# Changing a minibinder against a bacterial dinitrogenase iron-molybdenum cofactor biosynthesis protein

Target sequence: MKVIVTSEGKNLDSKVDQRFGRAKYFMLVDTDTMEYQVIDNEAVSQGGGAGVKAAQITIDSGAKVLLTGNVGPNAYEVLKSGGMDIIVGVNGTIREAIQKFKSGELKSEGGPNVASHHGLQ

Starting minibinder: PTPEEIAEALQEIEEALQKQPGYEESDLWRQMRVLRTLLRWEEAGAGNSEETGSPDELMRFARRRLRRRLRRHRRLMPRRVRRLFGVN

Predicted complex (target, then binder):
């Protein structure tokens, strides 16, 4: 299964980036093989619309599940329209997050974890 | 292209894909739905917020991604769709 994780760095020992739209990298991981690709988040340098553009990038990656810290309501809507299962509140390293996902410790949520304007977005 | 022309093309893409088994899992279907959501926001006047940014930029970004997927599926697409997105 392909899972995409927001990452502060380019390897599996990097920390999960808590910001979805302004994450430094996306890590596209095949959870069966643990092979991965690093995708630069080109949306982070383009000013407005970063969350929505990041959503488009992650949908385009082919991932079925997103692991991240926080997602704003508009980015969330785009992600859901693109058929993404979204897990928020993910901490630790990329490796730890993937391990928890594979073990079933992480569950997809029914909405964004950023109400109104409160949050890290 | 005008928003109406894009909306009509998206309807044609949807109809073509619905004839294929498992169409909801295709990369083209996913990108089509994203663009449809963006068109809905533009029609509602929801542009130029910090999260959405400029409507023109956002639409241009989404259209580039849709075009890449259309190239992979061009044999399934009506000629009008292929012309509109430049994937002949």
């Amino acid at each position: 299964m392909k899972v995409i994780v927001t990452s502060e760095g380019k390897n599996l020992d990097s920390k999960v980036d808590q910001r979805f739209g302004r994450a430094k990298y996306f890590m596209l991981v095949d959870t069966d093989t643990m092979e991965y690709q690093v995708i630069d988040n080109e949306a982070v340098s383009q000013g407005g619309g970063a969350g929505v553009k990041a959503a488009q990038i992650t949908i385009d990656s082919g991932a079925k599940v997103l692991l991240t810290g926080n997602v704003g309501p508009n980015a969330y809507e785009v992600l859901k329209s693109g058929g993404m299962d979204i897990i928020v509140g993910v901490n630790g390293t990329i490796r730890e997050a993937i391990q928890k996902f594979k073990s079933g410790e992480l569950k997809s949520e029914g909405g964004p974890n950023v109400a109104s304007h409160h949050g890290l977005q | 292209p005008t928003p109406e022309e894009i909306a009509e093309a998206l309807q044609e893409i949807e109809e073509a894909l619905q004839k294929q088994p498992g169409y909801e899992e295709s990369d083209l279907w996913r990108q089509m739905r994203v663009l449809r959501t963006l068109l809905r926001w533009e029609e509602a006047g929801a542009g130029n917020s910090e999260e959405t940014g400029s409507p023109d930029e956002l639409m241009r970004f989404a259209r580039r991604r849709l075009r890449r997927r259309l190239r992979r599926h061009r044999r399934l697409m009506p000629r009008r769709v292929r012309r509109l997105f430049g994937v002949n």

All structures and binding outcomes here are computed predictions, not measurements.

## Mutant 1

Problem: The starting design is the first reference. Its Leu38, in helix 2, grazes target Val52 and Gln56. How is predicted binding affected by L38S?

Solution: Negatively. No reliable bound pose emerges. Small, polar serine probably cannot cover the hydrophobic valine as leucine can.

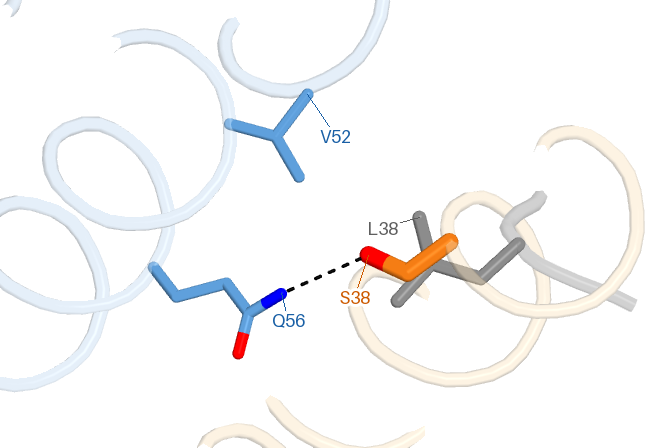
L38S beside target Val52 and Gln56, with the old side chain gray, the new one orange and target residues blue. These views use one predicted model apiece and draw its polar contacts as dashes; the text counts only contacts that most of the models share.

## Mutant 2

Problem: Binder Val34, in helix 2, rests against target Gln56, Ile59 and Val78. Does V34Y undermine the reference's predicted binding?

Solution: Yes, it does. The placement on the target becomes uncertain, perhaps because tyrosine is too bulky for this largely hydrophobic spot.

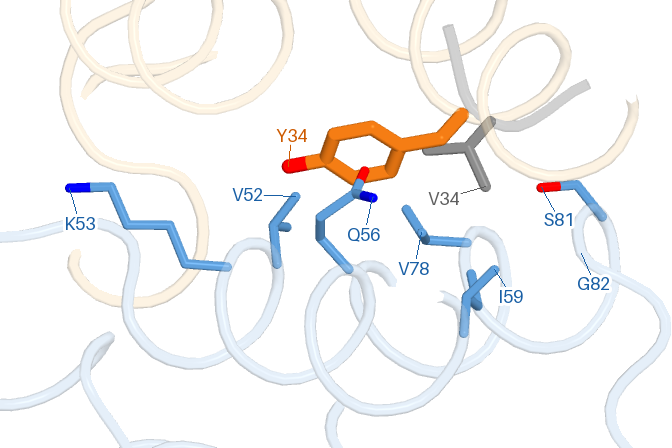
V34Y with target residues including Gln56, Ile59 and Val78.

## Mutant 3

Problem: Binder Trp41, in helix 2, contacts target Val52, Asn74, Glu77 and Val78. Claim: W41L is predicted to bind better than the reference. Agree or disagree?

Solution: Agree, and it becomes the reference. Leucine keeps only the Asn74 contact, but binder Leu38 now meets target Val52, binder Thr37 meets target Val78, and binder Gln31 hydrogen-bonds to target Gln56. Binder Arg30 and Val34 give up some contacts. Removing the large ring may let the helix settle more favorably.

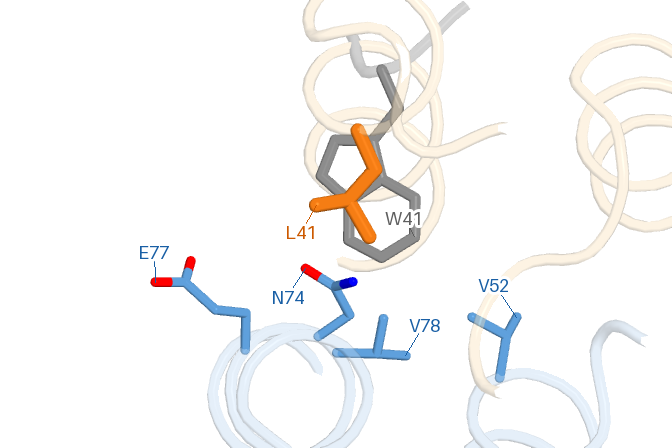
W41L with target Val52, Asn74, Glu77 and Val78.

## Mutant 4

Problem: Binder Glu42, in helix 2, has no lasting contact with the target. What does E42Y do to predicted binding?

Solution: It improves greatly, and the change is kept. Tyrosine makes no lasting contact either, so the interface does not explain the gain. An effect on the binder's own fold or charge is possible.

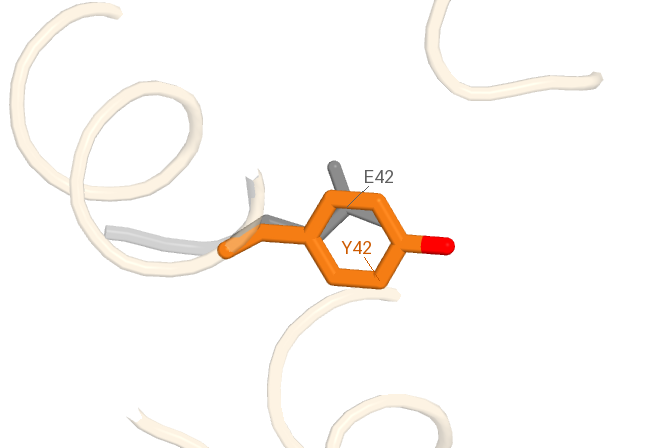
E42Y, with no target residue near enough to draw.

## Mutant 5

Problem: Binder Arg65, in helix 3, lies against target Gln56 and forms a salt bridge with target Asp60. Does R65Q weaken modelled binding?

Solution: No, it strengthens it, giving a new reference. Glutamine keeps the packing without the salt bridge. Binder Arg30 and Val34 gain contacts with target Ile59, and Arg30 escapes the like charge of target Lys64. These shifts may matter more than the identity of residue 65.

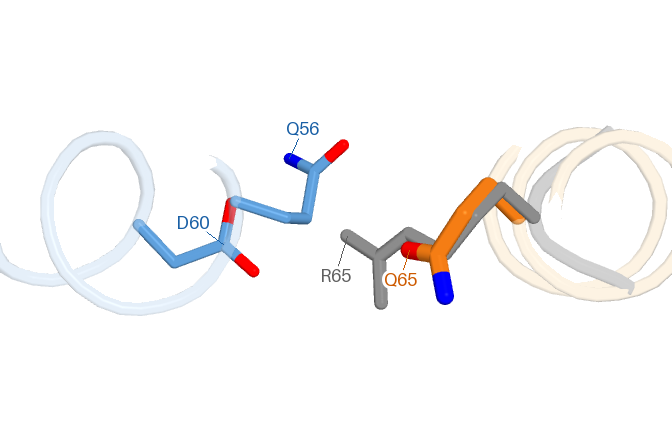
R65Q with target Gln56 and Asp60.

## Mutant 6

Problem: Binder Arg63, in helix 3, does not engage the target. Claim: R63L is a better predicted binder than the reference. Agree or disagree?

Solution: Disagree; it is about equal and is not kept. Binder Arg30 gains packing against target Ile59, but the leucine itself stays out of the interface.

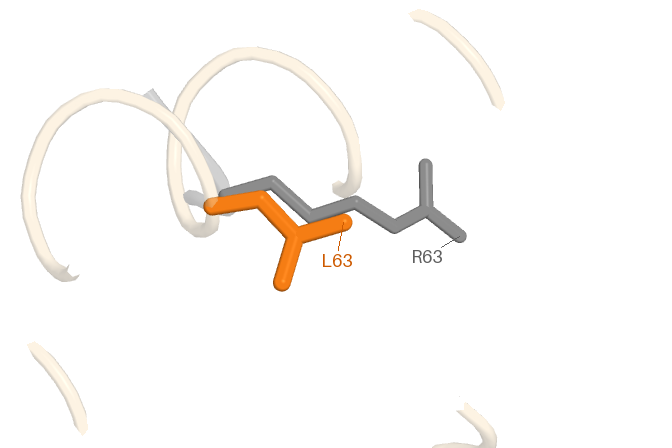
R63L, with no target residue close enough to show.

## Mutant 7

Problem: Binder Glu24 sits in a loop, without steady target contact. How does E24R affect predicted binding?

Solution: Hardly at all, so the reference stands. Arginine also finds no partner, which probably explains why reversing the charge matters so little.

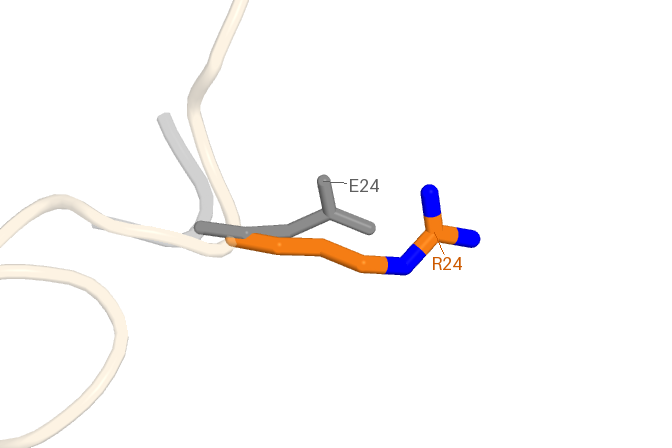
E24R, with no target residue in drawing range.

## Mutant 8

Problem: Binder Leu28 in helix 2 and Asp56 in helix 3 have no regular target contacts, while Arg69 in helix 3 forms a salt bridge with target Asp60. Do L28A, D56E and R69Q together undermine predicted binding?

Solution: No, they build on it, and all three are carried forward. None of the new residues holds a target contact, so the gain is unexplained and cannot be assigned to one change. The lost salt bridge appears dispensable.

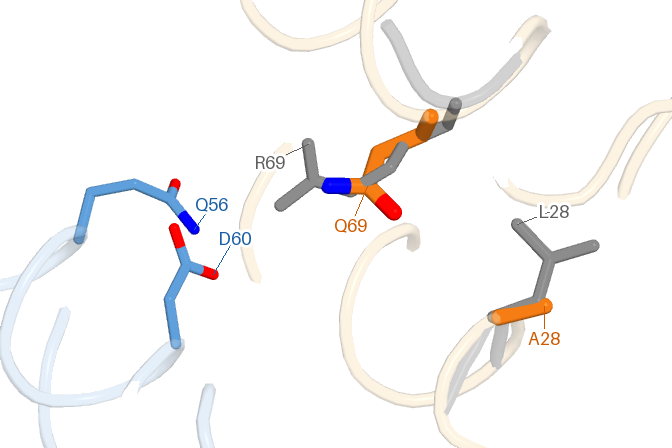
R69Q and L28A with target Gln56 and Asp60.

## Mutant 9

Problem: In binder helix 2, Gln31 hydrogen-bonds to target Gln56 and Asp60, and Arg33 brushes target Ser81. Binder Arg72 only just reaches target Asp60. Claim: Q31D, R33L and R72H together improve predicted binding. Agree or disagree?

Solution: Disagree; the result is about level, and the reference stays. Binder Asp31 loses the hydrogen bonds and sits near the like-charged target Asp60. Binder Leu33 still skims target Ser81, and His72 makes no steady contact. New packing of binder Arg30 on target Ile59 may offset the losses.

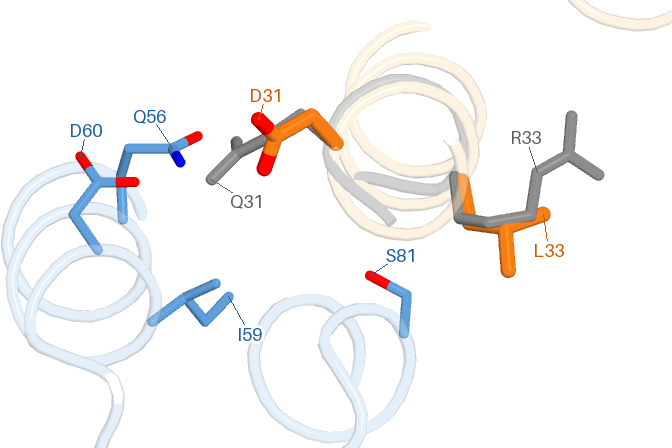
Q31D and R33L with target Gln56, Ile59, Asp60 and Ser81.

## Mutant 10

Problem: Binder Leu38 now packs against target Val52. How is predicted binding affected by L38K?

Solution: Very negatively, and leucine stays. Lysine still touches Val52 and adds a hydrogen bond to target Gln56, but binder Gln65 loses its packing on that glutamine. Together with the serine result, this suggests that the site favors a hydrophobic side chain.

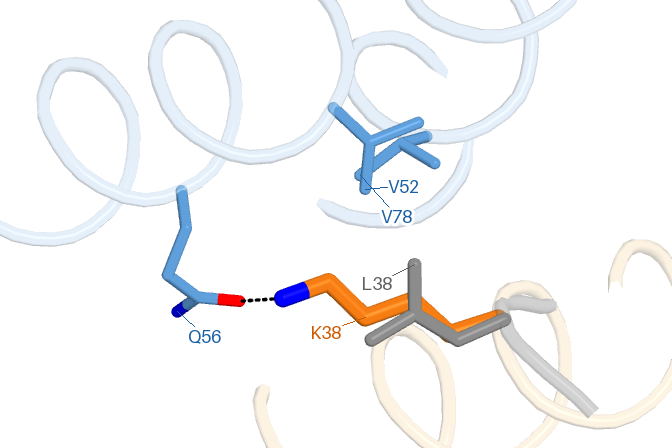
L38K with target Val52, Gln56 and Val78.

## Mutant 11

Problem: Binder Arg63 has no steady target contact in the current reference either. Does R63L undermine predicted binding in this background?

Solution: No, it keeps pace, though it is not adopted. Leucine again fails to engage the target, so the position seems tolerant.

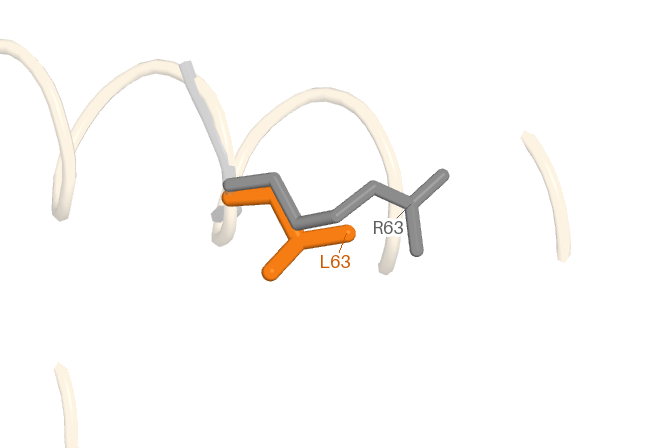
R63L, with no target residue near enough to appear.

## Mutant 12

Problem: Binder Val34 contacts target Ile59, and binder loop residue Gly53 grazes target Gly48 and Gly49. Binder Phe61, in helix 3, lies against target Val52, Lys53 and Gln56. Claim: combining V34L, G53H and F61M gives a better predicted binder. Agree or disagree?

Solution: Disagree; it is far worse and is dropped. No dependable pose is found. Crowding at binder position 34 or 53, or loss of the aromatic ring at 61, could each contribute, but this mutant cannot separate them.

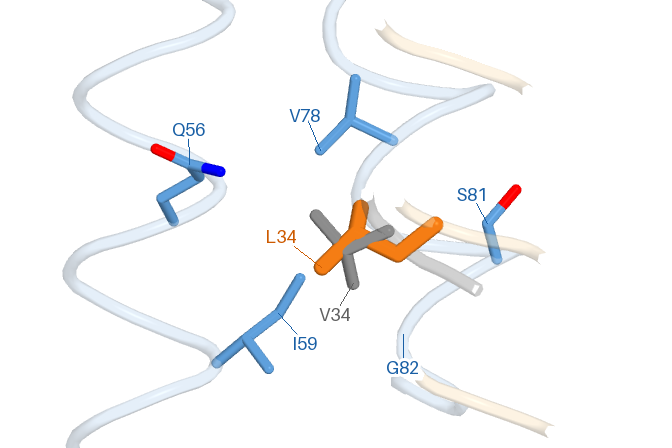
V34L with target Gln56, Ile59, Val78, Ser81 and Gly82.

## Mutant 13

Problem: Binder Ala44, in helix 2, makes no persistent target contact. How does modelled binding respond to A44L?

Solution: It barely moves, and alanine stays. The longer side chain also makes no persistent contact, so it presumably buries little extra target surface.

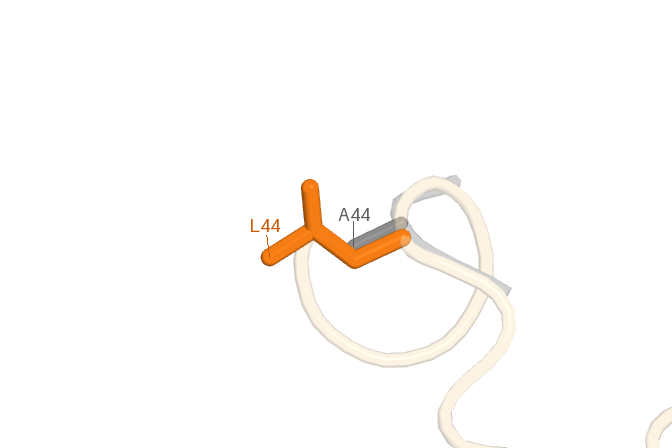
A44L, with no target residue close enough to draw.

## Mutant 14

Problem: Binder Gly53 lightly touches the target loop at Gly48 and Gly49. Does G53V alone undermine predicted binding?

Solution: Yes, severely, so glycine stays. Valine packs against target Gly49, and binder Thr52 gains a backbone hydrogen bond there. However, binder Glu51 loses its hydrogen bonds to target Asn74, and binder Leu38 leaves target Val52. The loop probably needs glycine's small size or flexibility to sit properly.

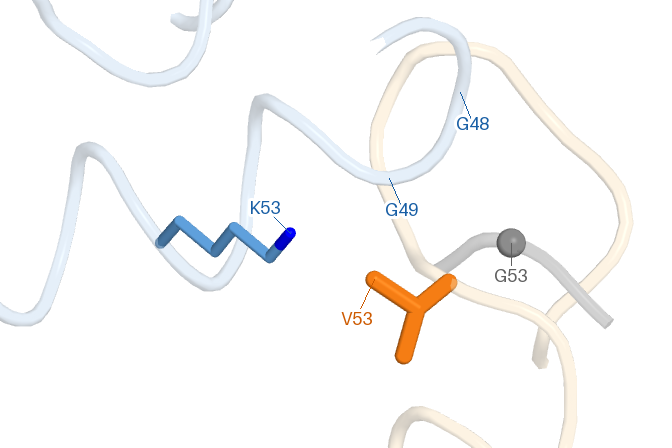
G53V with target Gly48, Gly49 and Lys53.

## Mutant 15

Problem: Binder Gln65 rests on target Gln56. Claim: Q65E is predicted to bind better than the reference. Agree or disagree?

Solution: Disagree; it is roughly equal and is not kept. Glutamate preserves the packing, and its like charge near target Asp60 seems to cost little.

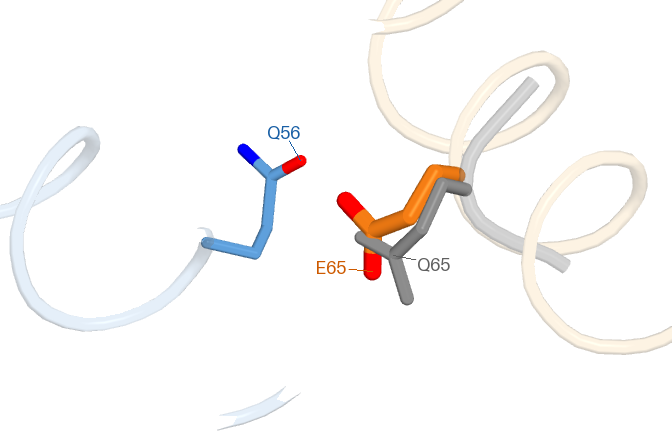
Q65E with target Gln56.

## Mutant 16

Problem: Binder Lys19 in helix 1 and Arg64 in helix 3 lack steady target contacts, while Gln65 touches target Gln56. How is predicted binding affected by K19R, R64F and Q65R together?

Solution: It isn't, really, and the reference holds. Binder Arg19 and Phe64 stay out of the interface. Binder Arg65 keeps the packing and restores the salt bridge to target Asp60 with no net gain. Glutamine's earlier advantage may depend on context, or the accompanying changes may mask it.

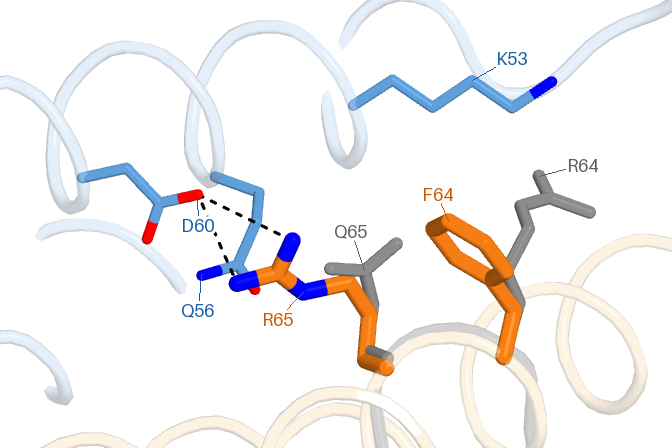
Q65R and R64F with target Lys53, Gln56 and Asp60.

## What the target wants

The best design is mutant 8, carrying L28A, W41L, E42Y, D56E, R65Q and R69Q. It has a confidently modelled interface and is predicted to bind far better than the start.

Final sequence: PTPEEIAEALQEIEEALQKQPGYEESDAWRQMRVLRTLLRLYEAGAGNSEETGSPEELMRFARRQLRRQLRRHRRLMPRRVRRLFGVN

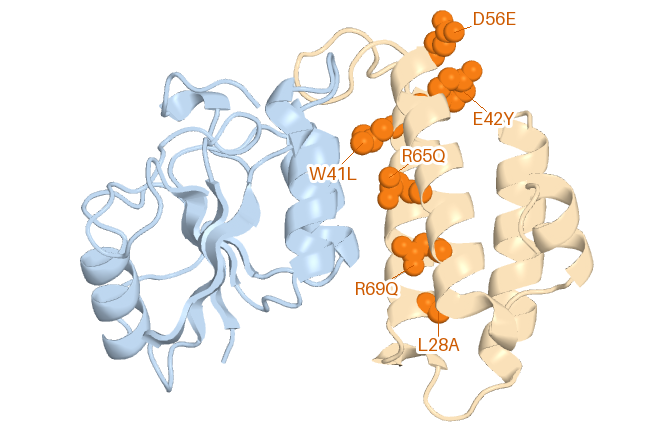
The final complex, with the target pale blue, the binder pale orange and side chains that differ from the start as orange spheres.

The predictions favor moderately sized hydrophobic side chains along binder helix 2: Val34 against target Ile59, Leu38 against target Val52, and Leu41 against target Asn74. Polar residues flank them, with binder Gln31 bonding to target Gln56 and Asp60, binder Thr37 to target Ser81, and binder Arg40 to target Glu77. Tyrosine is favored over glutamate at binder position 42, for reasons the contacts leave open.

In the binder loop, the models favor keeping Gly53, which seems to let Glu50 and Glu51 hydrogen-bond to the backbone of target Gly49 through Val52, and Glu51 to target Asn74. In binder helix 3, Phe61 covers target Val52, Lys53 and Gln56, though it is never changed alone. Binder position 65 accepts several long side chains that reach target Gln56. Binder Arg68 pairs with target Asp60, and further salt bridges there appear unnecessary.

The predictions argue against large aromatics at binder positions 34 and 41, serine or lysine at 38, and added bulk at 53.